The target was the bacterial EndoU nuclease domain-containing protein from Corynebacterium, possibly a single domain of it.

Target sequence: MPDPAVWGACPQDGAKDIGKVIRTWHGGPYGPPENQLGAGDITLKCGTENVGFRHIVNRHGPQWQTLADIEGRDWRDIADMALTKNITNPDQTAPQDGGKWCVSSEIYLVNKDSGEVVKTKRTRTILTDKHEVLTTFPTDDGCN

Starting minibinder sequence: MLEIKYLTLKSDKPLTPEEVKELIKEGEKELKKRGFSDKDLKDVNVILFRNKEGGWDMMFYVKRERR

Computed backbone of the complex, before any changes:
Amino acid sequence: MPDPAVWGACPQDGAKDIGKVIRTWHGGPYGPPENQLGAGDITLKCGTENVGFRHIVNRHGPQWQTLADIEGRDWRDIADMALTKNITNPDQTAPQDGGKWCVSSEIYLVNKDSGEVVKTKRTRTILTDKHEVLTTFPTDDGCN
Amino acid sequence: MLEIKYLTLKSDKPLTPEEVKELIKEGEKELKKRGFSDKDLKDVNVILFRNKEGGWDMMFYVKRERR
Repeated sequence: MPDPAVWGACPQDGAKDIGKVIRTWHGGPYGPPENQLGAGDITLKCGTENVGFRHIVNRHGPQWQTLADIEGRDWRDIADMALTKNITNPDQTAPQDGGKWCVSSEIYLVNKDSGEVVKTKRTRTILTDKHEVLTTFPTDDGCN
Repeated sequence: MLEIKYLTLKSDKPLTPEEVKELIKEGEKELKKRGFSDKDLKDVNVILFRNKEGGWDMMFYVKRERR
């Protein structure tokens, strides 16, 4: 039996469980005291095609799976590692319109047997002013 | 149950493959101390990243055996 994914399940019916939380982190604050997203629990929800898990899978799932295939893994495991790094210990942060925040990190995938770095990739996560993950994806650009 | 574990080794230089393997070995030893079995560690994921102090951290992404 395969190990379960780290994230909870979302029904295929996109009208159901829009607000269902499938993963939580603690993160922040991001930014200076006068203009920041405060510290707190940050959630990934099932969401819609515009925000959350459903947005990520529809817009970025293939990008994540390409990266995950280097290690022979489920894309959600690689995405969860990237989200965890970006939320708890980003190497770049920047505000976005509408109270959103970009958090980003560069990660190095390694072959465990050889010790070689097989891929270097930056990832970007966008958080809403409600402490929800809007999206996350691999990219070559940081938050700027 | 699913747990993520960070290990930090300080280095101001790019890590050699041997140093990366040593970090992996240390992390797996630490995870065993925390109760992860050899079965749990068989399928662990690892990534490296730069930390704020200019060194290297390794994230170990490991799923714990079902009860």

All structures and outcomes here were predicted by a model rather than measured, and real binding may differ.

## Round 1: position 41

L to M at position 41 came out level with the starting design in the prediction. Both side chains, in the binder's second helix, only grazed target K112, so the exchange probably had little to act on. The starting design remained the reference, the best design so far.

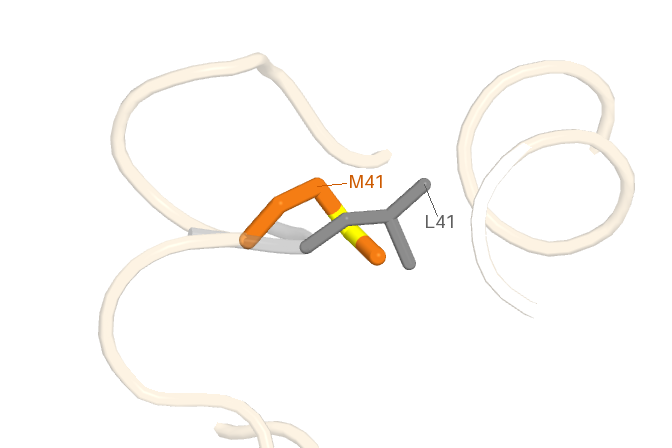
L to M at position 41, with the old side chain gray and the new one orange; target residues, blue in other close-ups, were too distant to draw. In every panel, a dashed line is a polar contact in that particular model; the discussion ignores those that don't recur across predictions.

## Round 2: positions 50 and 52

R to P at position 50 and K to P at position 52 together left the prediction about even. In the second strand, R50 had lacked a steady partner, whereas P50 lay against target E106 and Y108. In the following loop, P52 met target D91, where K52 had brushed target N89 and P90. The added contacts brought no net benefit, and the pair was dropped.

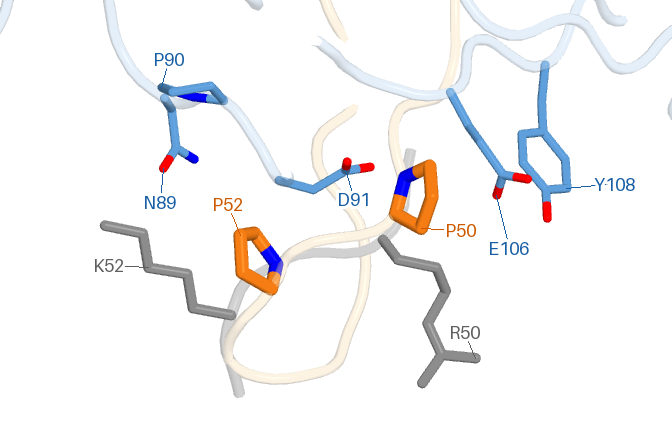
R to P at position 50 and K to P at position 52, with target N89, P90, D91, E106 and Y108.

## Round 3: position 66

With R to I at position 66, the design tied with the reference and was not kept. Neither residue, at the end of the third strand, made lasting contact with the target, which may explain why losing the charge mattered little.

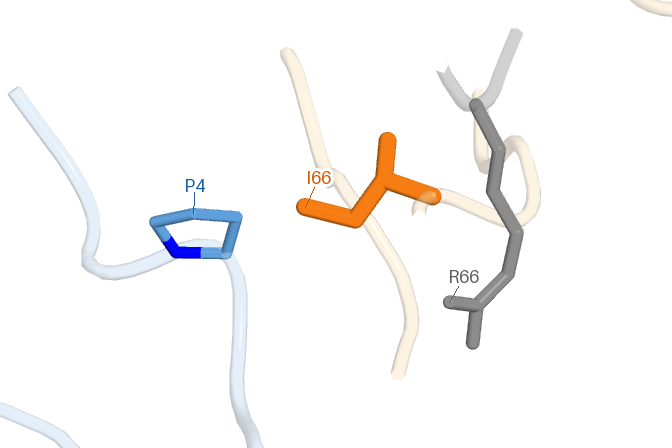
R to I at position 66, with target P4.

## Round 4: positions 48 and 49

L to V at position 48 with F to I at position 49 came out far behind in the prediction. In the second strand, V48 retained the backbone hydrogen bond to target Y108 and the contact with target V110, and I49 still reached target K85. These smaller, beta-branched side chains may have filled the interface less well, but the contacts did not explain so large a loss or show which substitution caused it.

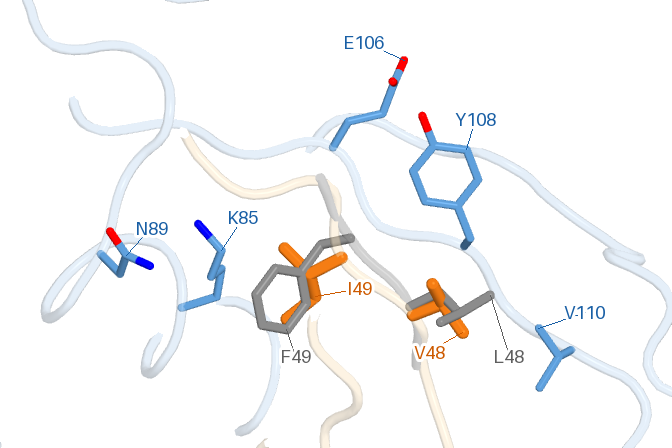
L to V at position 48 and F to I at position 49, with target K85, N89, E106, Y108 and V110.

## Round 5: position 48

L to E at position 48 put the design far behind the reference. The backbone bond to target Y108 survived, but both this residue and binder V46 lost touch with target V110. Leucine had given that valine a nonpolar partner, and a carboxylate, costly to remove from water, was probably a poor replacement.

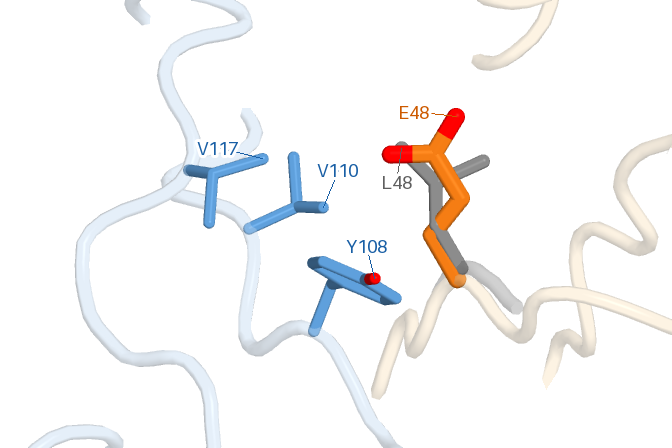
L to E at position 48, with target Y108, V110 and V117.

## Round 6: positions 56 and 59

The prediction placed W to F at position 56 plus M to L at position 59 behind the reference. Both lay in the third strand. F56 still met target Y108, but L59 touched only target M81, where methionine had also reached target T84 and K85. Leucine's shorter reach was a plausible cause, though the smaller ring at 56 could have contributed.

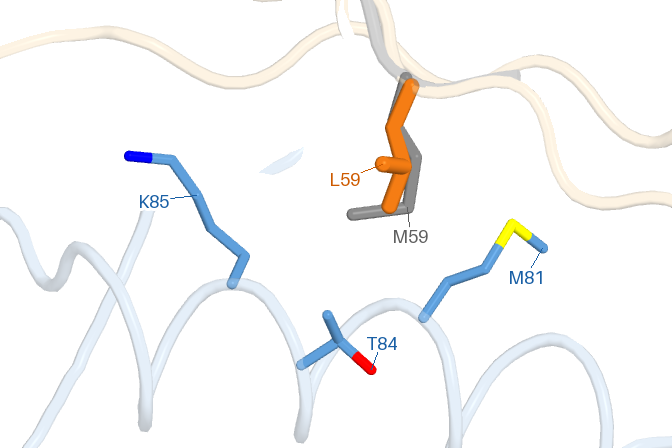
M to L at position 59, with target M81, T84 and K85.

## Round 7: positions 21 and 61

K to Y at position 21 and Y to N at position 61 came out level and were not adopted. In the first helix, residue 21 shifted from target S114 and G115 to D113. In the third strand, Y61 had touched target V6, D77, D80 and M81 and hydrogen bonded to D77, while N61 kept only M81. Either the ring was dispensable or the other substitution compensated.

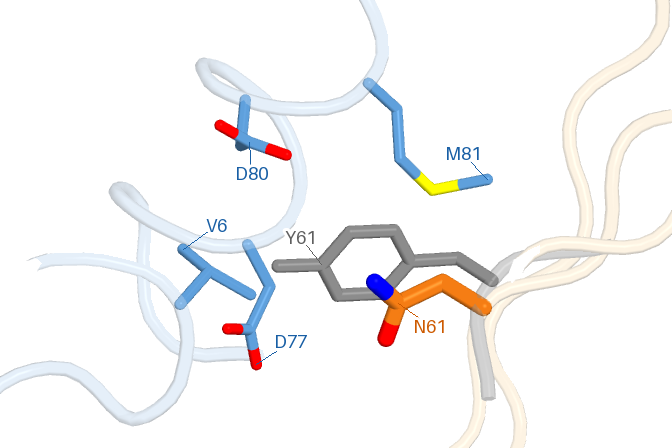
Y to N at position 61, with target V6, D77, D80 and M81.

## Round 8: positions 6 and 48

Combining Y to M at position 6 with L to V at position 48 gave a tie, and the reference stood. In the first strand, M6 rested on target T84, which Y6 had only skimmed. V48 kept its backbone bond to target Y108 and touched both that residue and target V110. Valine's acceptability here cast suspicion on binder I49 in round 4, although neither round isolated it.

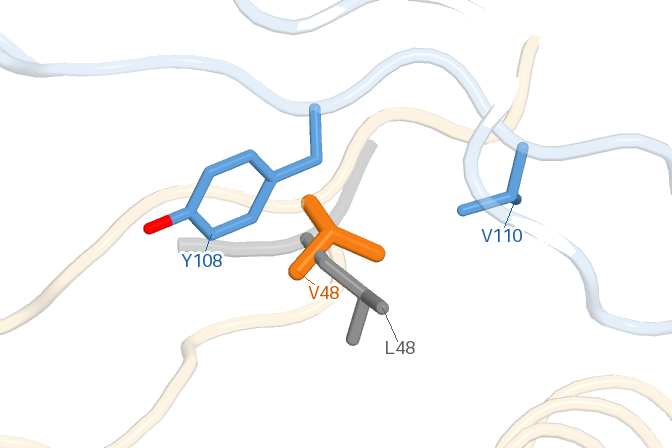
L to V at position 48, with target Y108 and V110.

## Round 9: position 50

R to P at position 50, on its own, came out ahead in the prediction and became the new reference. Proline settled against target Y108, where arginine had made no stable contact, and binder W56 gained target V117. Proline rings sit well on aromatic faces, and the restricted backbone may also have steadied the strand. In round 2, binder P52 had presumably offset this benefit.

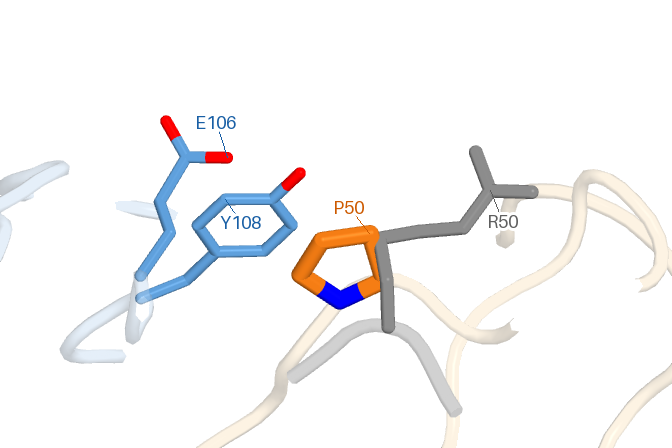
R to P at position 50, with target E106 and Y108.

## Round 10: position 57

D to N at position 57 fell behind the new reference. Neither side chain, in the third strand, engaged the target consistently. Elsewhere, binder L48 lost its packing against target Y108, and binder W56 parted from target V117. Any effect was apparently indirect, since the position's own contacts offered no explanation.

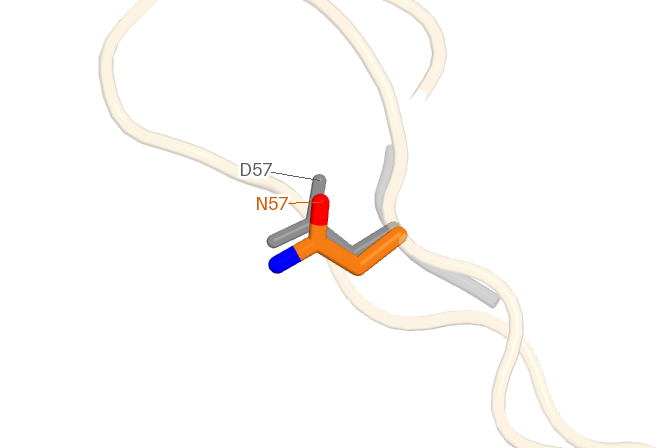
D to N at position 57, with no target residue near enough to draw.

## Round 11: position 24

I to S at position 24 made no appreciable difference to the prediction and was not retained. Isoleucine, in the first helix, had leaned on target K112, and serine gave up that contact without finding another. This bit of packing therefore seemed to contribute little.

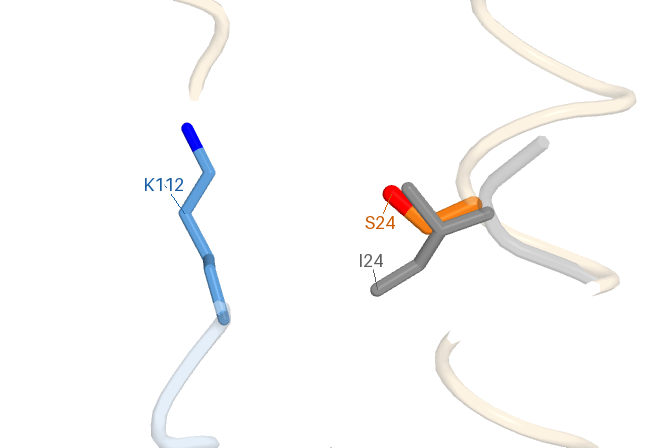
I to S at position 24, with target K112.

## Round 12: positions 49 and 56

A design with F to H at position 49 and W to Y at position 56 came out behind. H49 kept target K85 and added I107, while Y56 kept target Y108 but lost V117. Both new rings were more polar and may have suited these largely nonpolar contacts less well. As in round 6, the tryptophan was not replaced alone, so its share remained uncertain.

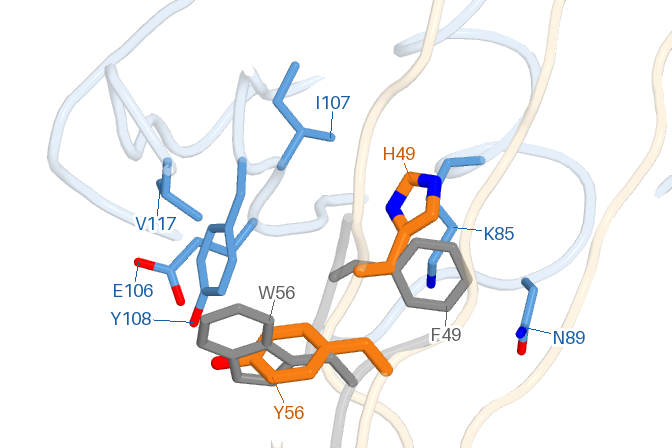
F to H at position 49 and W to Y at position 56, with target residues including K85, I107, Y108 and V117.

## Round 13: positions 6 and 17

Y to F at position 6 with P to L at position 17 landed far behind in the prediction. In this reference, unlike the start, Y6 hydrogen bonded to target D80 and T84 and touched target M81. Phenylalanine, lacking the hydroxyl, merely rested on T84. L17 preserved proline's contacts with target G115 and E116. The lost hydrogen bonds were a likely cause, though removing proline from the first helix may also have mattered.

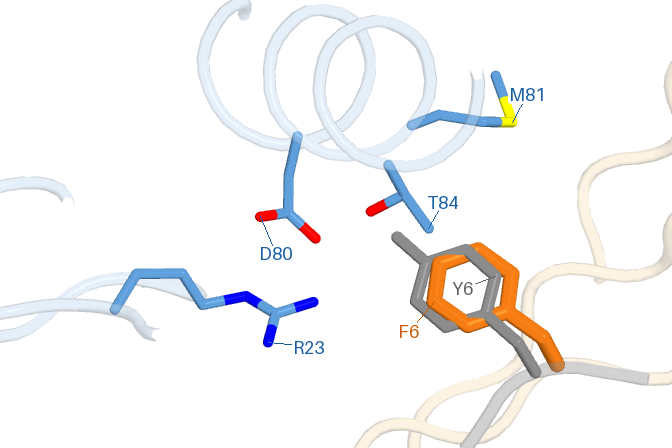
Y to F at position 6, with target R23, D80, M81 and T84.

## Round 14: positions 45 and 48

After N to Y at position 45 and L to Y at position 48, the design came out far behind. In the second strand, Y45 added contacts with target D77 and I78 but lost asparagine's hydrogen bond to target R73. Y48 kept leucine's partners. Binder V44 lost its backbone bond to target K112, and binder W56 lost target V117, suggesting that the bulky rings disturbed the fit nearby.

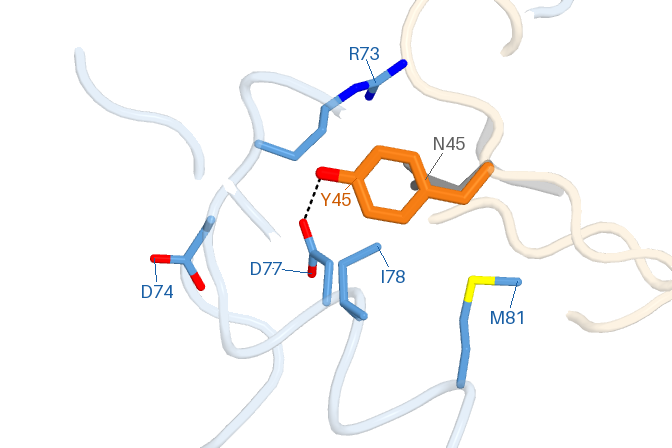
N to Y at position 45, with target R73, D74, D77, I78 and M81.

## Round 15: positions 6 and 20

Y to T at position 6 and V to Q at position 20 together finished behind the reference. T6 scarcely reached target T84 and made none of tyrosine's hydrogen bonds. Q20, in the first helix, stayed against target G115 and added a hydrogen bond to its backbone. The result again suggested a role for Y6 in this reference, without isolating it.

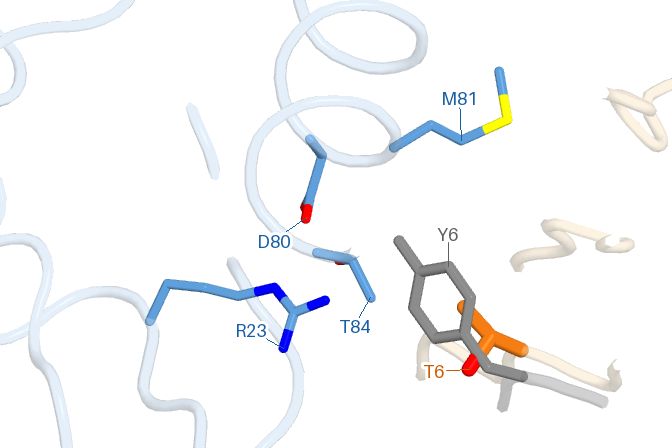
Y to T at position 6, with target R23, D80, M81 and T84.

## Round 16: positions 61 and 65

The prediction put Y to K at position 61 with E to L at position 65 ahead, and both entered the reference. K61 replaced tyrosine's hydrogen bond to target D77 with a salt bridge while staying against target M81, a natural arrangement for a charged tip on a nonpolar stem. Farther along the third strand, L65 met target P4, where glutamate had had no regular partner. Either substitution, or both, could have supplied the gain.

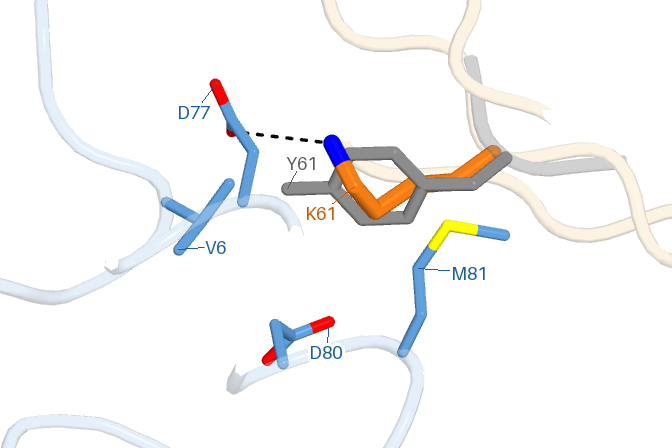
Y to K at position 61, with target V6, D77, D80 and M81.

## Round 17: position 57

D to N at position 57, repeated on the updated reference, came out level and was not kept. Again neither residue held a contact with the target, though binder D43 gained a salt bridge to target R73. The penalty in round 10 may thus have depended on the surrounding sequence.

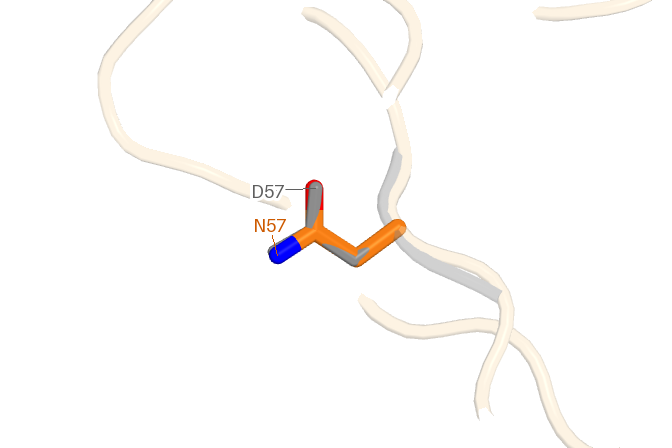
D to N at position 57, with the target too distant to draw.

## Round 18: position 23

L to M at position 23 drew even in the prediction, leaving the reference unchanged. This first-helix position had no persistent target contact before or after, and exchanging similarly sized nonpolar side chains probably disturbed little.

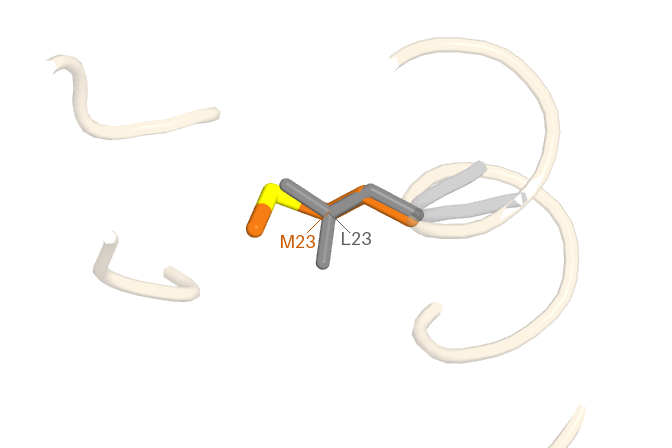
L to M at position 23, with no target residue in drawing range.

## Round 19: positions 45 and 59

N to L at position 45 with M to I at position 59 came out behind. L45 added target E71, D77 and I78 to its contacts with R73 and M81. I59 kept target M81 but lost K85, and binder Y6 lost its hydrogen bonds to the target backbone. As in round 6, a branched residue at 59 reached less of the target helix, although the substitution at 45 could equally have been responsible.

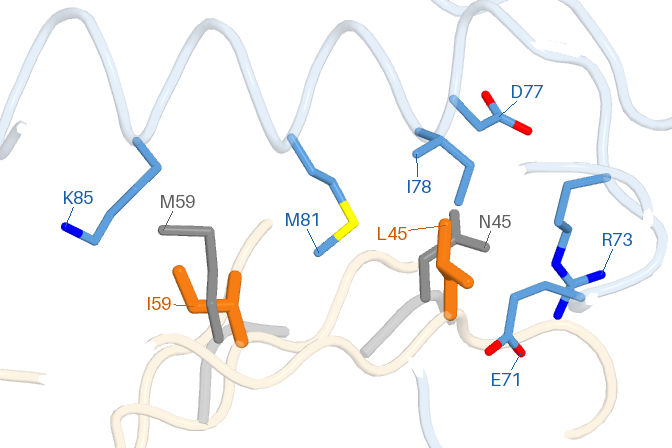
N to L at position 45 and M to I at position 59, with target E71, R73, D77, I78, M81 and K85.

## The final design

The best design was that of round 16, which came out far ahead of the start and had a confidently predicted interface. It carried R to P at position 50, Y to K at position 61 and E to L at position 65.

Final sequence: MLEIKYLTLKSDKPLTPEEVKELIKEGEKELKKRGFSDKDLKDVNVILFPNKEGGWDMMFKVKRLRR

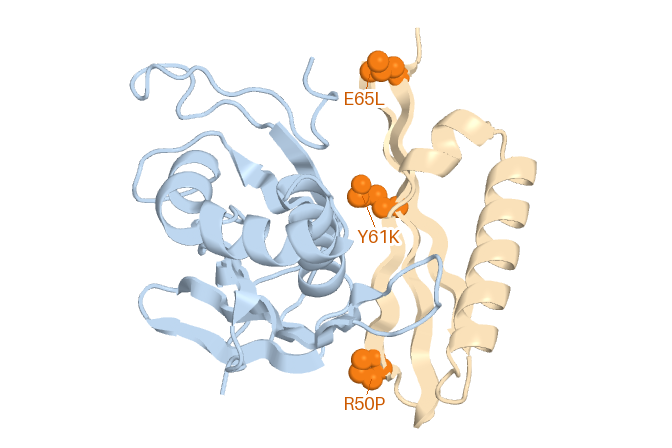
The final complex, with the target pale blue, the binder pale orange and side chains that differ from the start as orange spheres.

## What the predictions favored

The predictions favored a binder strand paired through the backbone of residue 48 with target Y108, surrounded by nonpolar side chains. That meant leucine, or possibly valine, at 48 against target V110, proline at 50 against target Y108, and probably phenylalanine at 49 and tryptophan at 56. Binder I47, never varied, bridged target M81 and I107.

Along the target helix from D77 to K85, they favored long side chains: tyrosine at 6 for hydrogen bonds to target D80 and T84, and methionine at 59 across target M81 and K85. Lysine at 61 beside target D77 and leucine at 65 against target P4 were favored as a pair.

The clearest thing to avoid was glutamate at 48. Paired substitutions also argued, less firmly, against branched residues at 59, smaller rings at 56, large hydrophobic residues at 45 and removing the Y6 hydroxyl once it was engaged. Binder positions 23, 24, 41 and 66 tolerated the substitutions tried, and simply touching more of the target did not reliably put a design ahead.